The target was an HNH nuclease domain-containing protein from Komagataeibacter xylinus, possibly just one domain of it. The site lay mainly on helices near its N-terminus, where nonpolar side chains mingled with polar and charged ones.

Target sequence: MLEDTAIAHDITDILKSDVSETIKQRLVNARVGQGQFRENLLERWNNTCAVTGCRIPEVLRASHIKAWKHSNDIERLDVHNGILLAASLDALFDEYLVTFKNDGTMRVNGRIEKNDLDNLRIPQGVRIHFQDQTKVYLKAHQAEFEKTSNGNSFDW

Starting minibinder, 76 residues: SREAREALAEFNEIRDRVLREGSITLDDQLRLAELYQEYVAAGGSRRQARRMMKDIFALIFKYGEAEERRLAAAEQ

Modelled complex:
Amino acid sequence: MLEDTAIAHDITDILKSDVSETIKQRLVNARVGQGQFRENLLERWNNTCAVTGCRIPEVLRASHIKAWKHSNDIERLDVHNGILLAASLDALFDEYLVTFKNDGTMRVNGRIEKNDLDNLRIPQGVRIHFQDQTKVYLKAHQAEFEKTSNGNSFDW
Amino acid sequence: SREAREALAEFNEIRDRVLREGSITLDDQLRLAELYQEYVAAGGSRRQARRMMKDIFALIFKYGEAEERRLAAAEQ
């Protein structure tokens, strides 16, 4: 509801702006694409955080696995390039403080204290099932995680 | 409310025309977004408003890129 209202405002703001008609359409296309990606991920993940099982829509984030800034236009809309995560996990994932192995196990940057993971209520031992199409994107995220962690990491 | 029903009726008329013609203009997109806002402001049901937004997504997702290309070509 609130997200839909924000989308409608963004579309009207874009269309009333001073930019060219081509740019207006490009910006509207991009805004709708973001909304469609979220809807597709909500459906694919049954409205549920992949790790914690949280189902509060306002908390759930449609996270790109291969970062949006490194993705082309096709990859940005590909539901296989997404995972549904509670806000705290989305923040950790986006900062490469956590990643996932191909077997679905969470890896955590070693600078993160285990007590902080407990305080965030992130359960241990979760195995996410990733389809092969998603593992292609996971490879990119895993590579950035390795750069960030410098090999200092642990399984959660 | 009468205002919500009138907004929804005009919305559906535009949606149906866009589907028949297979194209969407910037004016269509603006009017659809405005009618969504009018429907919500007039106390329209949350379920119906959600369906209207899904319709907006579907129309723009299906026809928006073609319209972008048409506008770019016209600016040449």

All structures and effects described here were computed with a structural model and remain unverified predictions. Each step mutated the parent sequence, meaning the best binder so far. Mutated residues were always the binder's, and their contact partners the target's.

## Step 1: positions 53 and 61

Arginine went in place of both Met53, which lay against the target's Asp4 and Ala8, and Phe61, which grazed Val32. For this binder, the pair was predicted to be binding-neutral, and the parent stayed. Arg53 formed salt bridges with Asp4 and Glu39, and Arg61 hydrogen-bonded to Gln36. The binder's Arg50 lost Asp4, so one bridge may simply have replaced another.

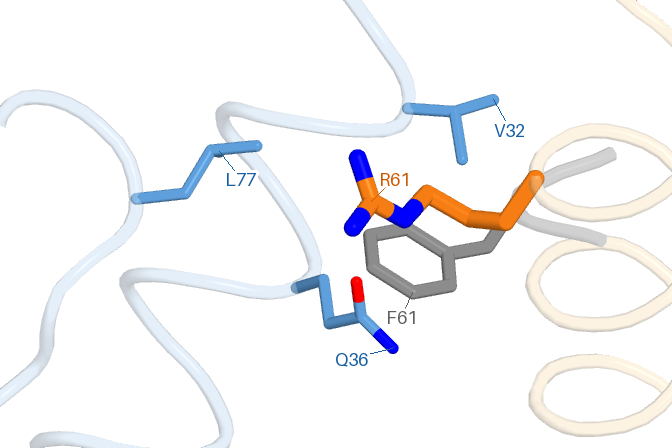
Arginine (orange) in place of Phe61 (gray), with target Val32, Gln36 and Leu77 (blue). Here and below, any dashes link polar atoms that lie close in one sampled model; the text follows the consensus of the predictions, so the two can differ.

## Step 2: positions 37 and 65

Asparagine went in place of Gln37, which touched the target's Ala8, and Glu65, which skimmed Asn29. Relative to the parent sequence, this variant was predicted to bind about the same and was not kept. Asn65 hydrogen-bonded to Asn29, perhaps offsetting the shorter Asn37's fainter contact.

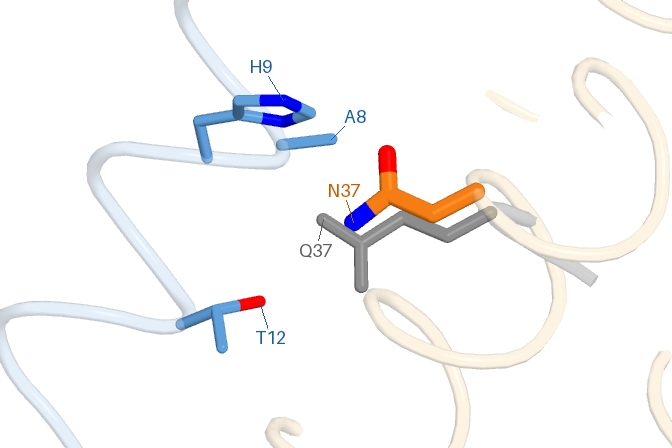
Asparagine in place of Gln37, with target Ala8, His9 and Thr12.

## Step 3: positions 57 and 61

Arginine went in place of Phe57, which covered the target's Ile7, Val32, Gly35 and Glu39, and methionine in place of the lightly engaged Phe61. The change was modelled as neutral and set aside. Arg57 bridged to Asp4, while Met61 reached Val32, Gln36 and Leu77. Neither aromatic ring seemed essential.

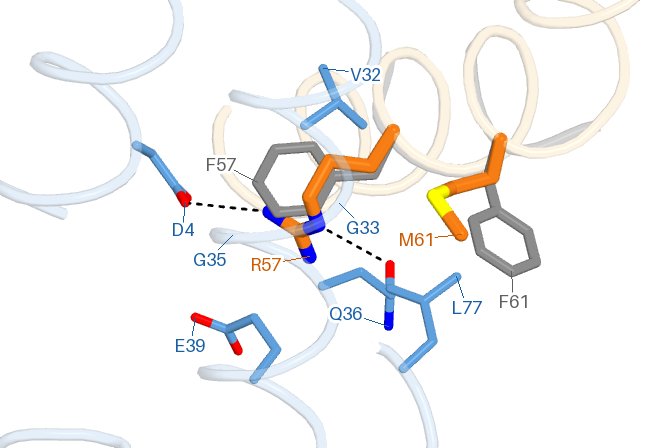
Arginine in place of Phe57 and methionine in place of Phe61, with target Asp4, Val32, Gln36 and Leu77.

## Step 4: positions 67 and 71

Asparagine went in place of Glu67, which rested on the target's Gln25, and isoleucine in place of Leu71, which met Glu21, Thr22 and Gln25. The target was expected to find this an unchanged partner, so the parent stood. Asn67 hydrogen-bonded to Gln25 and Ile71 still touched Glu21 and Thr22, perhaps making up for lost backbone hydrogen bonds to Thr22.

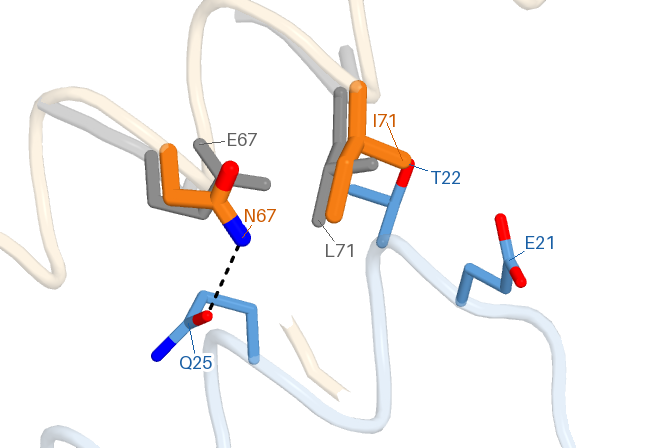
Isoleucine in place of Leu71 and asparagine in place of Glu67, with target Glu21, Thr22 and Gln25.

## Step 5: positions 61 and 72

Tyrosine went in place of Phe61, near the target's Val32, and leucine in place of Ala72, whose backbone hydrogen-bonded to Thr22. These mutations left the predicted interaction alone and were dropped. Tyr61 reached Leu77 and Leu72 leaned on Thr22, contacts possibly too peripheral to matter.

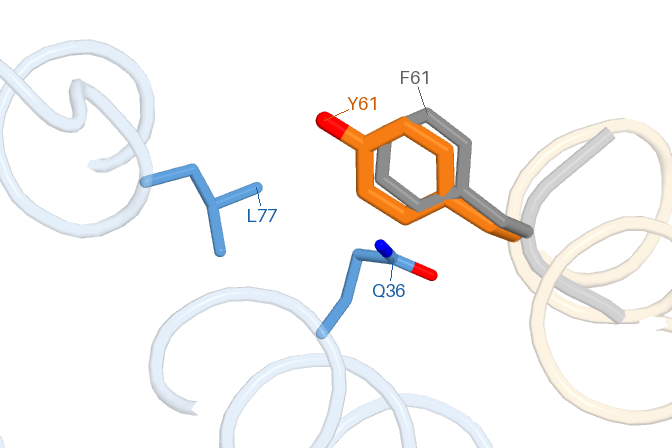
Tyrosine in place of Phe61, with target Gln36 and Leu77.

## Step 6: positions 50 and 67

Glutamine went in place of Arg50, salt-bridged to the target's Asp4 and Glu39, and Glu67, beside Gln25. For this binder, the pair was computed to be binding-neutral and was not adopted. Gln67 kept its contact, but Gln50 only brushed Asp4, suggesting that the bridges were dispensable here.

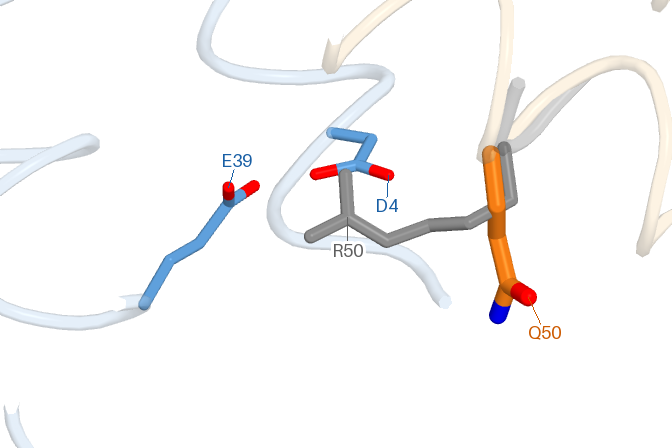
Glutamine in place of Arg50, with target Asp4 and Glu39.

## Step 7: positions 50 and 64

Lysine went in place of the salt-bridging Arg50, and alanine in place of Gly64, whose backbone hydrogen-bonded to the target's Asn29. Predicted binding matched that of the parent sequence, which remained. Lysine, also positive, preserved both bridges, while Ala64 lost the hydrogen bond at little apparent cost.

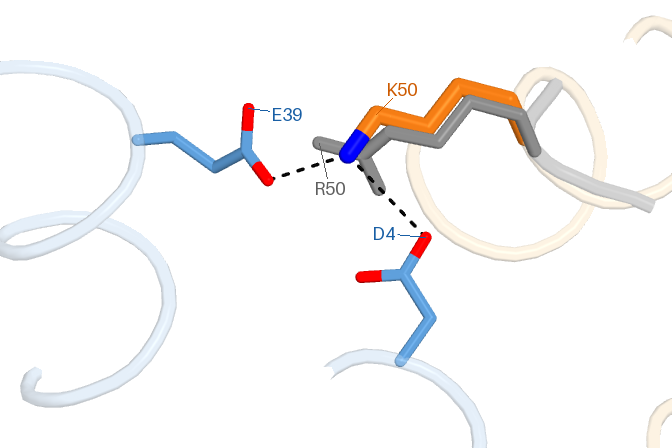
Lysine in place of Arg50, with target Asp4 and Glu39.

## Step 8: positions 50 and 57

Lysine in place of Arg50, the partner of the target's Asp4 and Glu39, was combined with methionine in place of Phe57, which spanned the patch around Val32. The change was neutral in the model and went no further. The bridges survived, and Met57 retained Val32 and Gly35, which apparently sufficed.

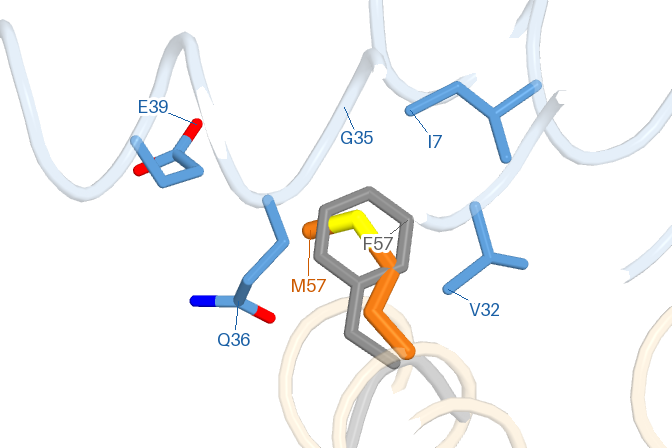
Methionine in place of Phe57, with target Ile7, Val32, Gly35 and Glu39.

## Step 9: positions 26 and 68

Tyrosine went in place of Leu26, nestled among the target's Leu15, Glu21, Lys24 and Gln25. Aspartate went in place of Glu68, which engaged Gln25, Arg26 and Asn29. The target was predicted to find this a looser partner, and it was discarded. Tyr26 kept only Leu15 and Glu21, and Asp68 only its salt bridge partner Arg26. The bulky ring may have fitted poorly, though neither mutation was tested alone.

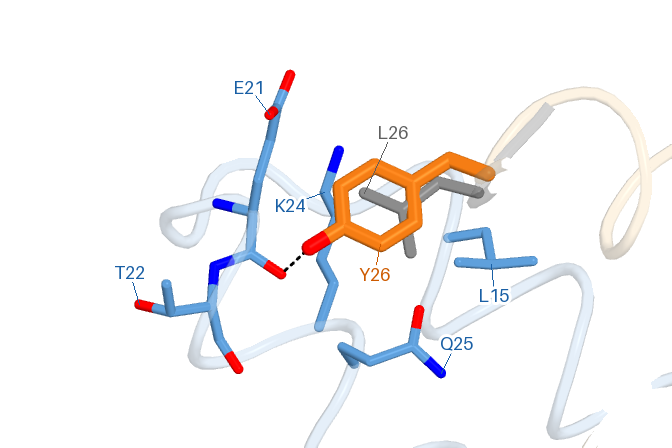
Tyrosine in place of Leu26, with target Leu15, Glu21, Lys24 and Gln25.

## Step 10: positions 33 and 34

Serine went in place of Ala33, which sat against the target's Ile11, and asparagine in place of Glu34, salt-bridged to Lys16. The modelled interaction was essentially unaffected, and the parent was retained. Both new residues made only glancing contacts, so the Lys16 bridge probably contributed little.

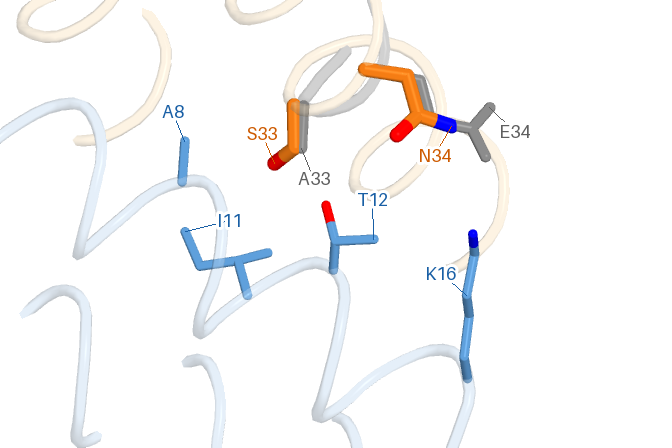
Serine in place of Ala33 and asparagine in place of Glu34, with target Ala8, Ile11, Thr12 and Lys16.

## Step 11: positions 26 and 61

Glutamine went in place of both Leu26, seated by the target's Leu15, and Phe61, at the edge of Val32. For this binder, the pair was predicted to help binding, and the variant became the parent sequence. Gln26 hydrogen-bonded to Gln25 and the Glu21 backbone, while Gln61 settled against Val32. Either could have supplied the gain.

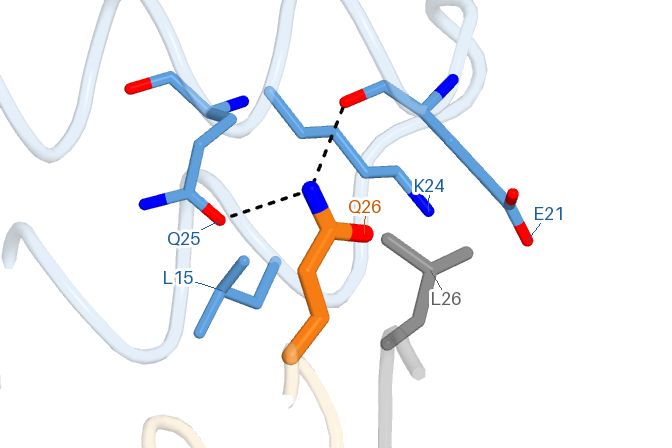
Glutamine in place of Leu26, with target Leu15, Glu21, Lys24 and Gln25.

## Step 12: positions 37 and 53

Leucine went in place of Gln37, next to the target's Ala8, and phenylalanine in place of Met53, which contacted Asp4, Ile7 and Ala8. Relative to the parent sequence, this variant was expected to bind far worse and was rejected. The model could not place it reliably, leaving no contacts to explain the loss.

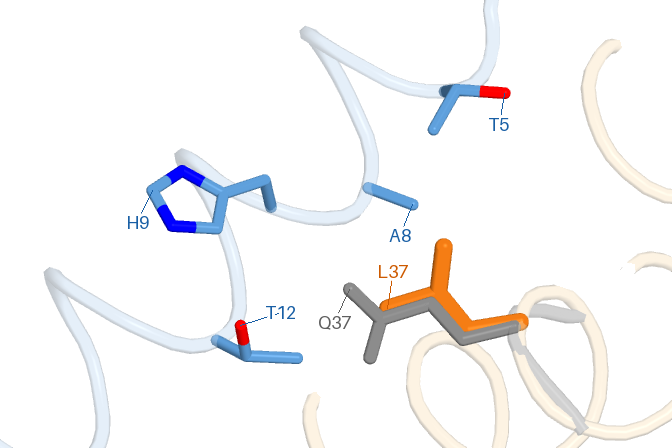
Leucine in place of Gln37, overlaid on the earlier pose, with target Thr5, Ala8, His9 and Thr12.

## Step 13: positions 30 and 37

Lysine went in place of Leu30, which lay on the target's Thr12, Leu15 and Lys16, and leucine again in place of Gln37, by Ala8. The change hurt predicted binding severely and was abandoned. Again no dependable pose emerged. Suspicion fell on the shared Leu37, although a positive charge near Lys16 could also have been costly.

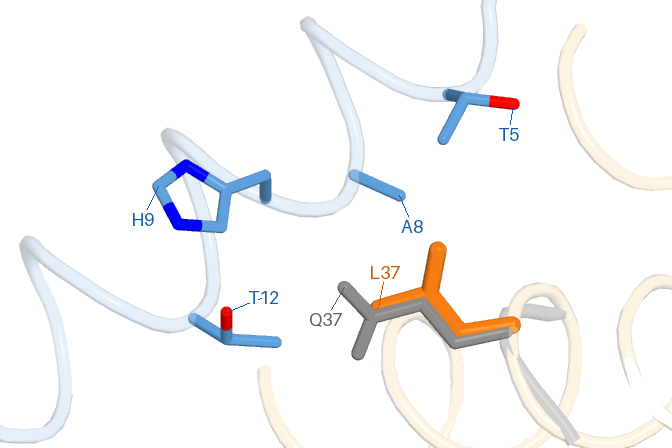
Leucine in place of Gln37, superimposed on the earlier pose, with target Thr5, Ala8, His9 and Thr12.

## Step 14: positions 34 and 36

Histidine went in place of Glu34, paired with the target's Lys16, and arginine in place of Tyr36, which covered Asp4 and Ala8. The target was expected to hold this variant more loosely, so the parent stayed. His34 found no stable partner, and both Arg36 and the binder's Met53 lacked contact with Ala8. Since step 10 had tolerated losing the bridge, uncovering Ala8 seemed the likelier cause.

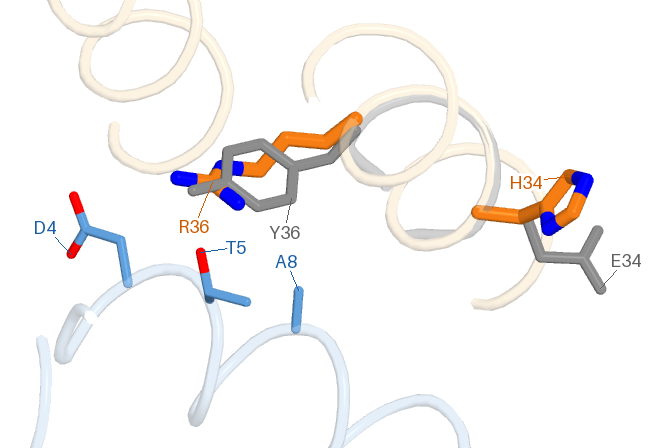
Arginine in place of Tyr36 and histidine in place of Glu34, the old binder overlaid on the new pose, with target Asp4, Thr5 and Ala8.

## Step 15: positions 50 and 53

Leucine went in place of Arg50, bridged to the target's Asp4, and asparagine in place of Met53, which touched Asp4, Ile7 and Ala8. Together they weakened the predicted interaction and were not kept. Leu50 scarcely reached Asp4, and Asn53 hydrogen-bonded to it but gave up Ile7 and Ala8. Given the neutral Gln50 variant, lost packing may have mattered more than lost charge.

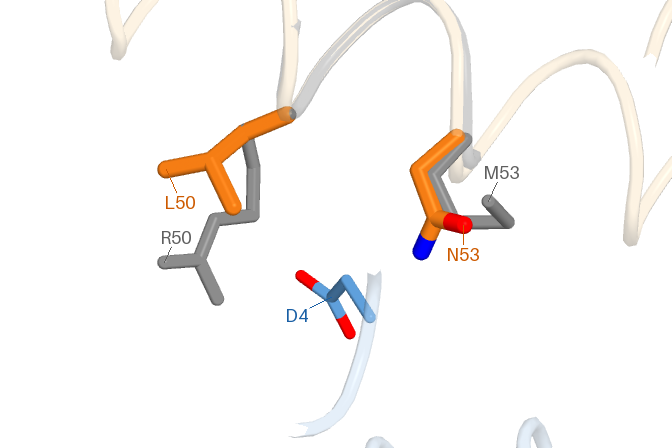
Asparagine in place of Met53 and leucine in place of Arg50, the old binder overlaid on the new pose, with target Asp4.

## Step 16: positions 29 and 57

Alanine went in place of Gln29, hydrogen-bonded to the target's Gln25, and glutamate in place of Phe57, then touching Ile7 and Val32. For this binder, the pair helped predicted binding and was carried forward. Ala29 only grazed Ile11 and Leu15, and Glu57 only Ile7 and Val32, so the contacts did not explain the gain.

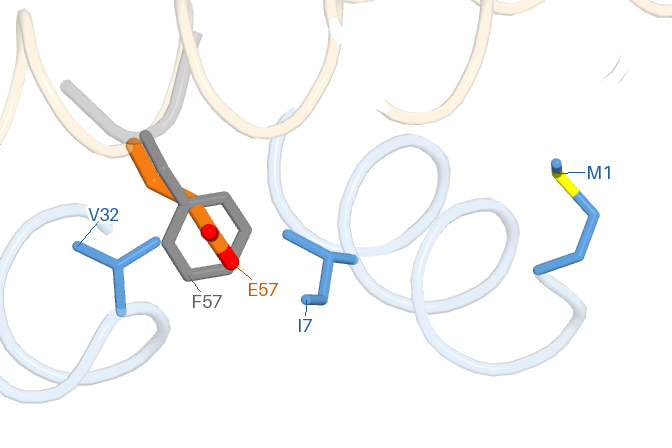
Glutamate in place of Phe57, with target Met1, Ile7 and Val32.

## Step 17: positions 26 and 68

Leucine returned in place of Gln26, which hydrogen-bonded to the target's Glu21 and Gln25. Alanine went in place of Glu68, which bridged to Arg26 and hydrogen-bonded to Asn29. Relative to the parent sequence, this variant was predicted to bind better, and it became the new parent. Leu26 regained its original packing, Ala68 touched only Gln25, and the binder's Glu65 reached the Gln36 backbone. Closer packing may have outweighed the lost polar bonds, but neither mutation was isolated.

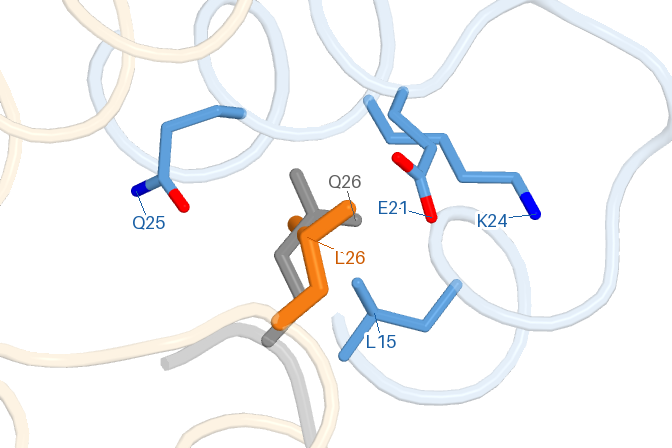
Leucine in place of Gln26, with target Leu15, Glu21, Lys24 and Gln25.

## Step 18: positions 50 and 71

Tyrosine went in place of Arg50, paired with the target's Asp4, and methionine in place of Leu71, which met Glu21, Thr22 and Gln25. The change was predicted to hurt binding greatly and was discarded. Tyr50 hardly touched Asp4, and Met71 kept only Glu21. Unlike the tolerated isoleucine, methionine left Thr22, so both ends of the interface may have loosened together.

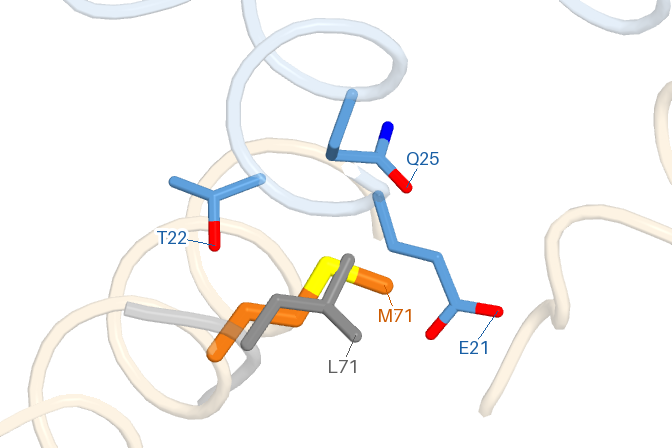
Methionine in place of Leu71, with target Glu21, Thr22 and Gln25.

## Step 19: positions 33 and 53

Asparagine went in place of Ala33, against the target's Ile11, and tyrosine in place of Met53, on Asp4, Ile7 and Ala8. The target was predicted to find this a looser partner, and the parent stood. Asn33 hydrogen-bonded to Thr12 and the Ala8 backbone, but Tyr53 lost Ala8 and the binder's Leu30 lost Thr12. The larger side chains possibly crowded this region.

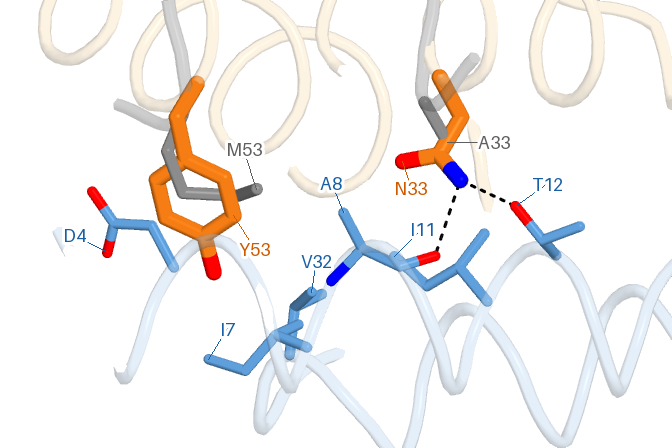
Asparagine in place of Ala33 and tyrosine in place of Met53, with target Asp4, Ile7, Ala8, Ile11 and Thr12.

## The final design

The best design came from step 17, with a confidently modelled interface and far better predicted binding than the start. It carried alanine in place of Gln29 and Glu68, glutamate in place of Phe57, and glutamine in place of Phe61.

Final sequence: SREAREALAEFNEIRDRVLREGSITLDDALRLAELYQEYVAAGGSRRQARRMMKDIEALIQKYGEAEARRLAAAEQ

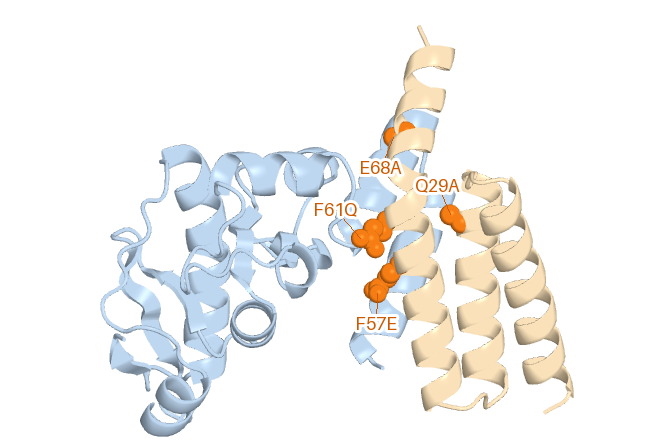
The final complex, with the target pale blue, the binder pale orange and side chains differing from the start as orange spheres.

## What the target wanted

The predictions favored close packing along the target's helices. The binder's Leu26 and Leu30 met the target's Leu15, and a small residue at binder position 33 faced Ile11. Binder Tyr36, Gln37 and Met53 surrounded the target's Ala8, binder Ile60 covered Val28 and Val32, and a branched aliphatic residue at binder position 71 held Glu21 and Thr22.

The model accepted arginine, lysine or glutamine at binder position 50, and favored variants with alanine at 29 and 68 and polar residues at 57 and 61. Extra salt bridges and hydrogen bonds brought no dependable predicted gain.

Because mutations came in pairs, the cautions remained tentative. The predictions argued most against leucine at binder position 37, and also against aromatics at 26, 50 or 53, lysine at 30, asparagine at 33 or 53, arginine at 36, leucine at 50 and methionine at 71.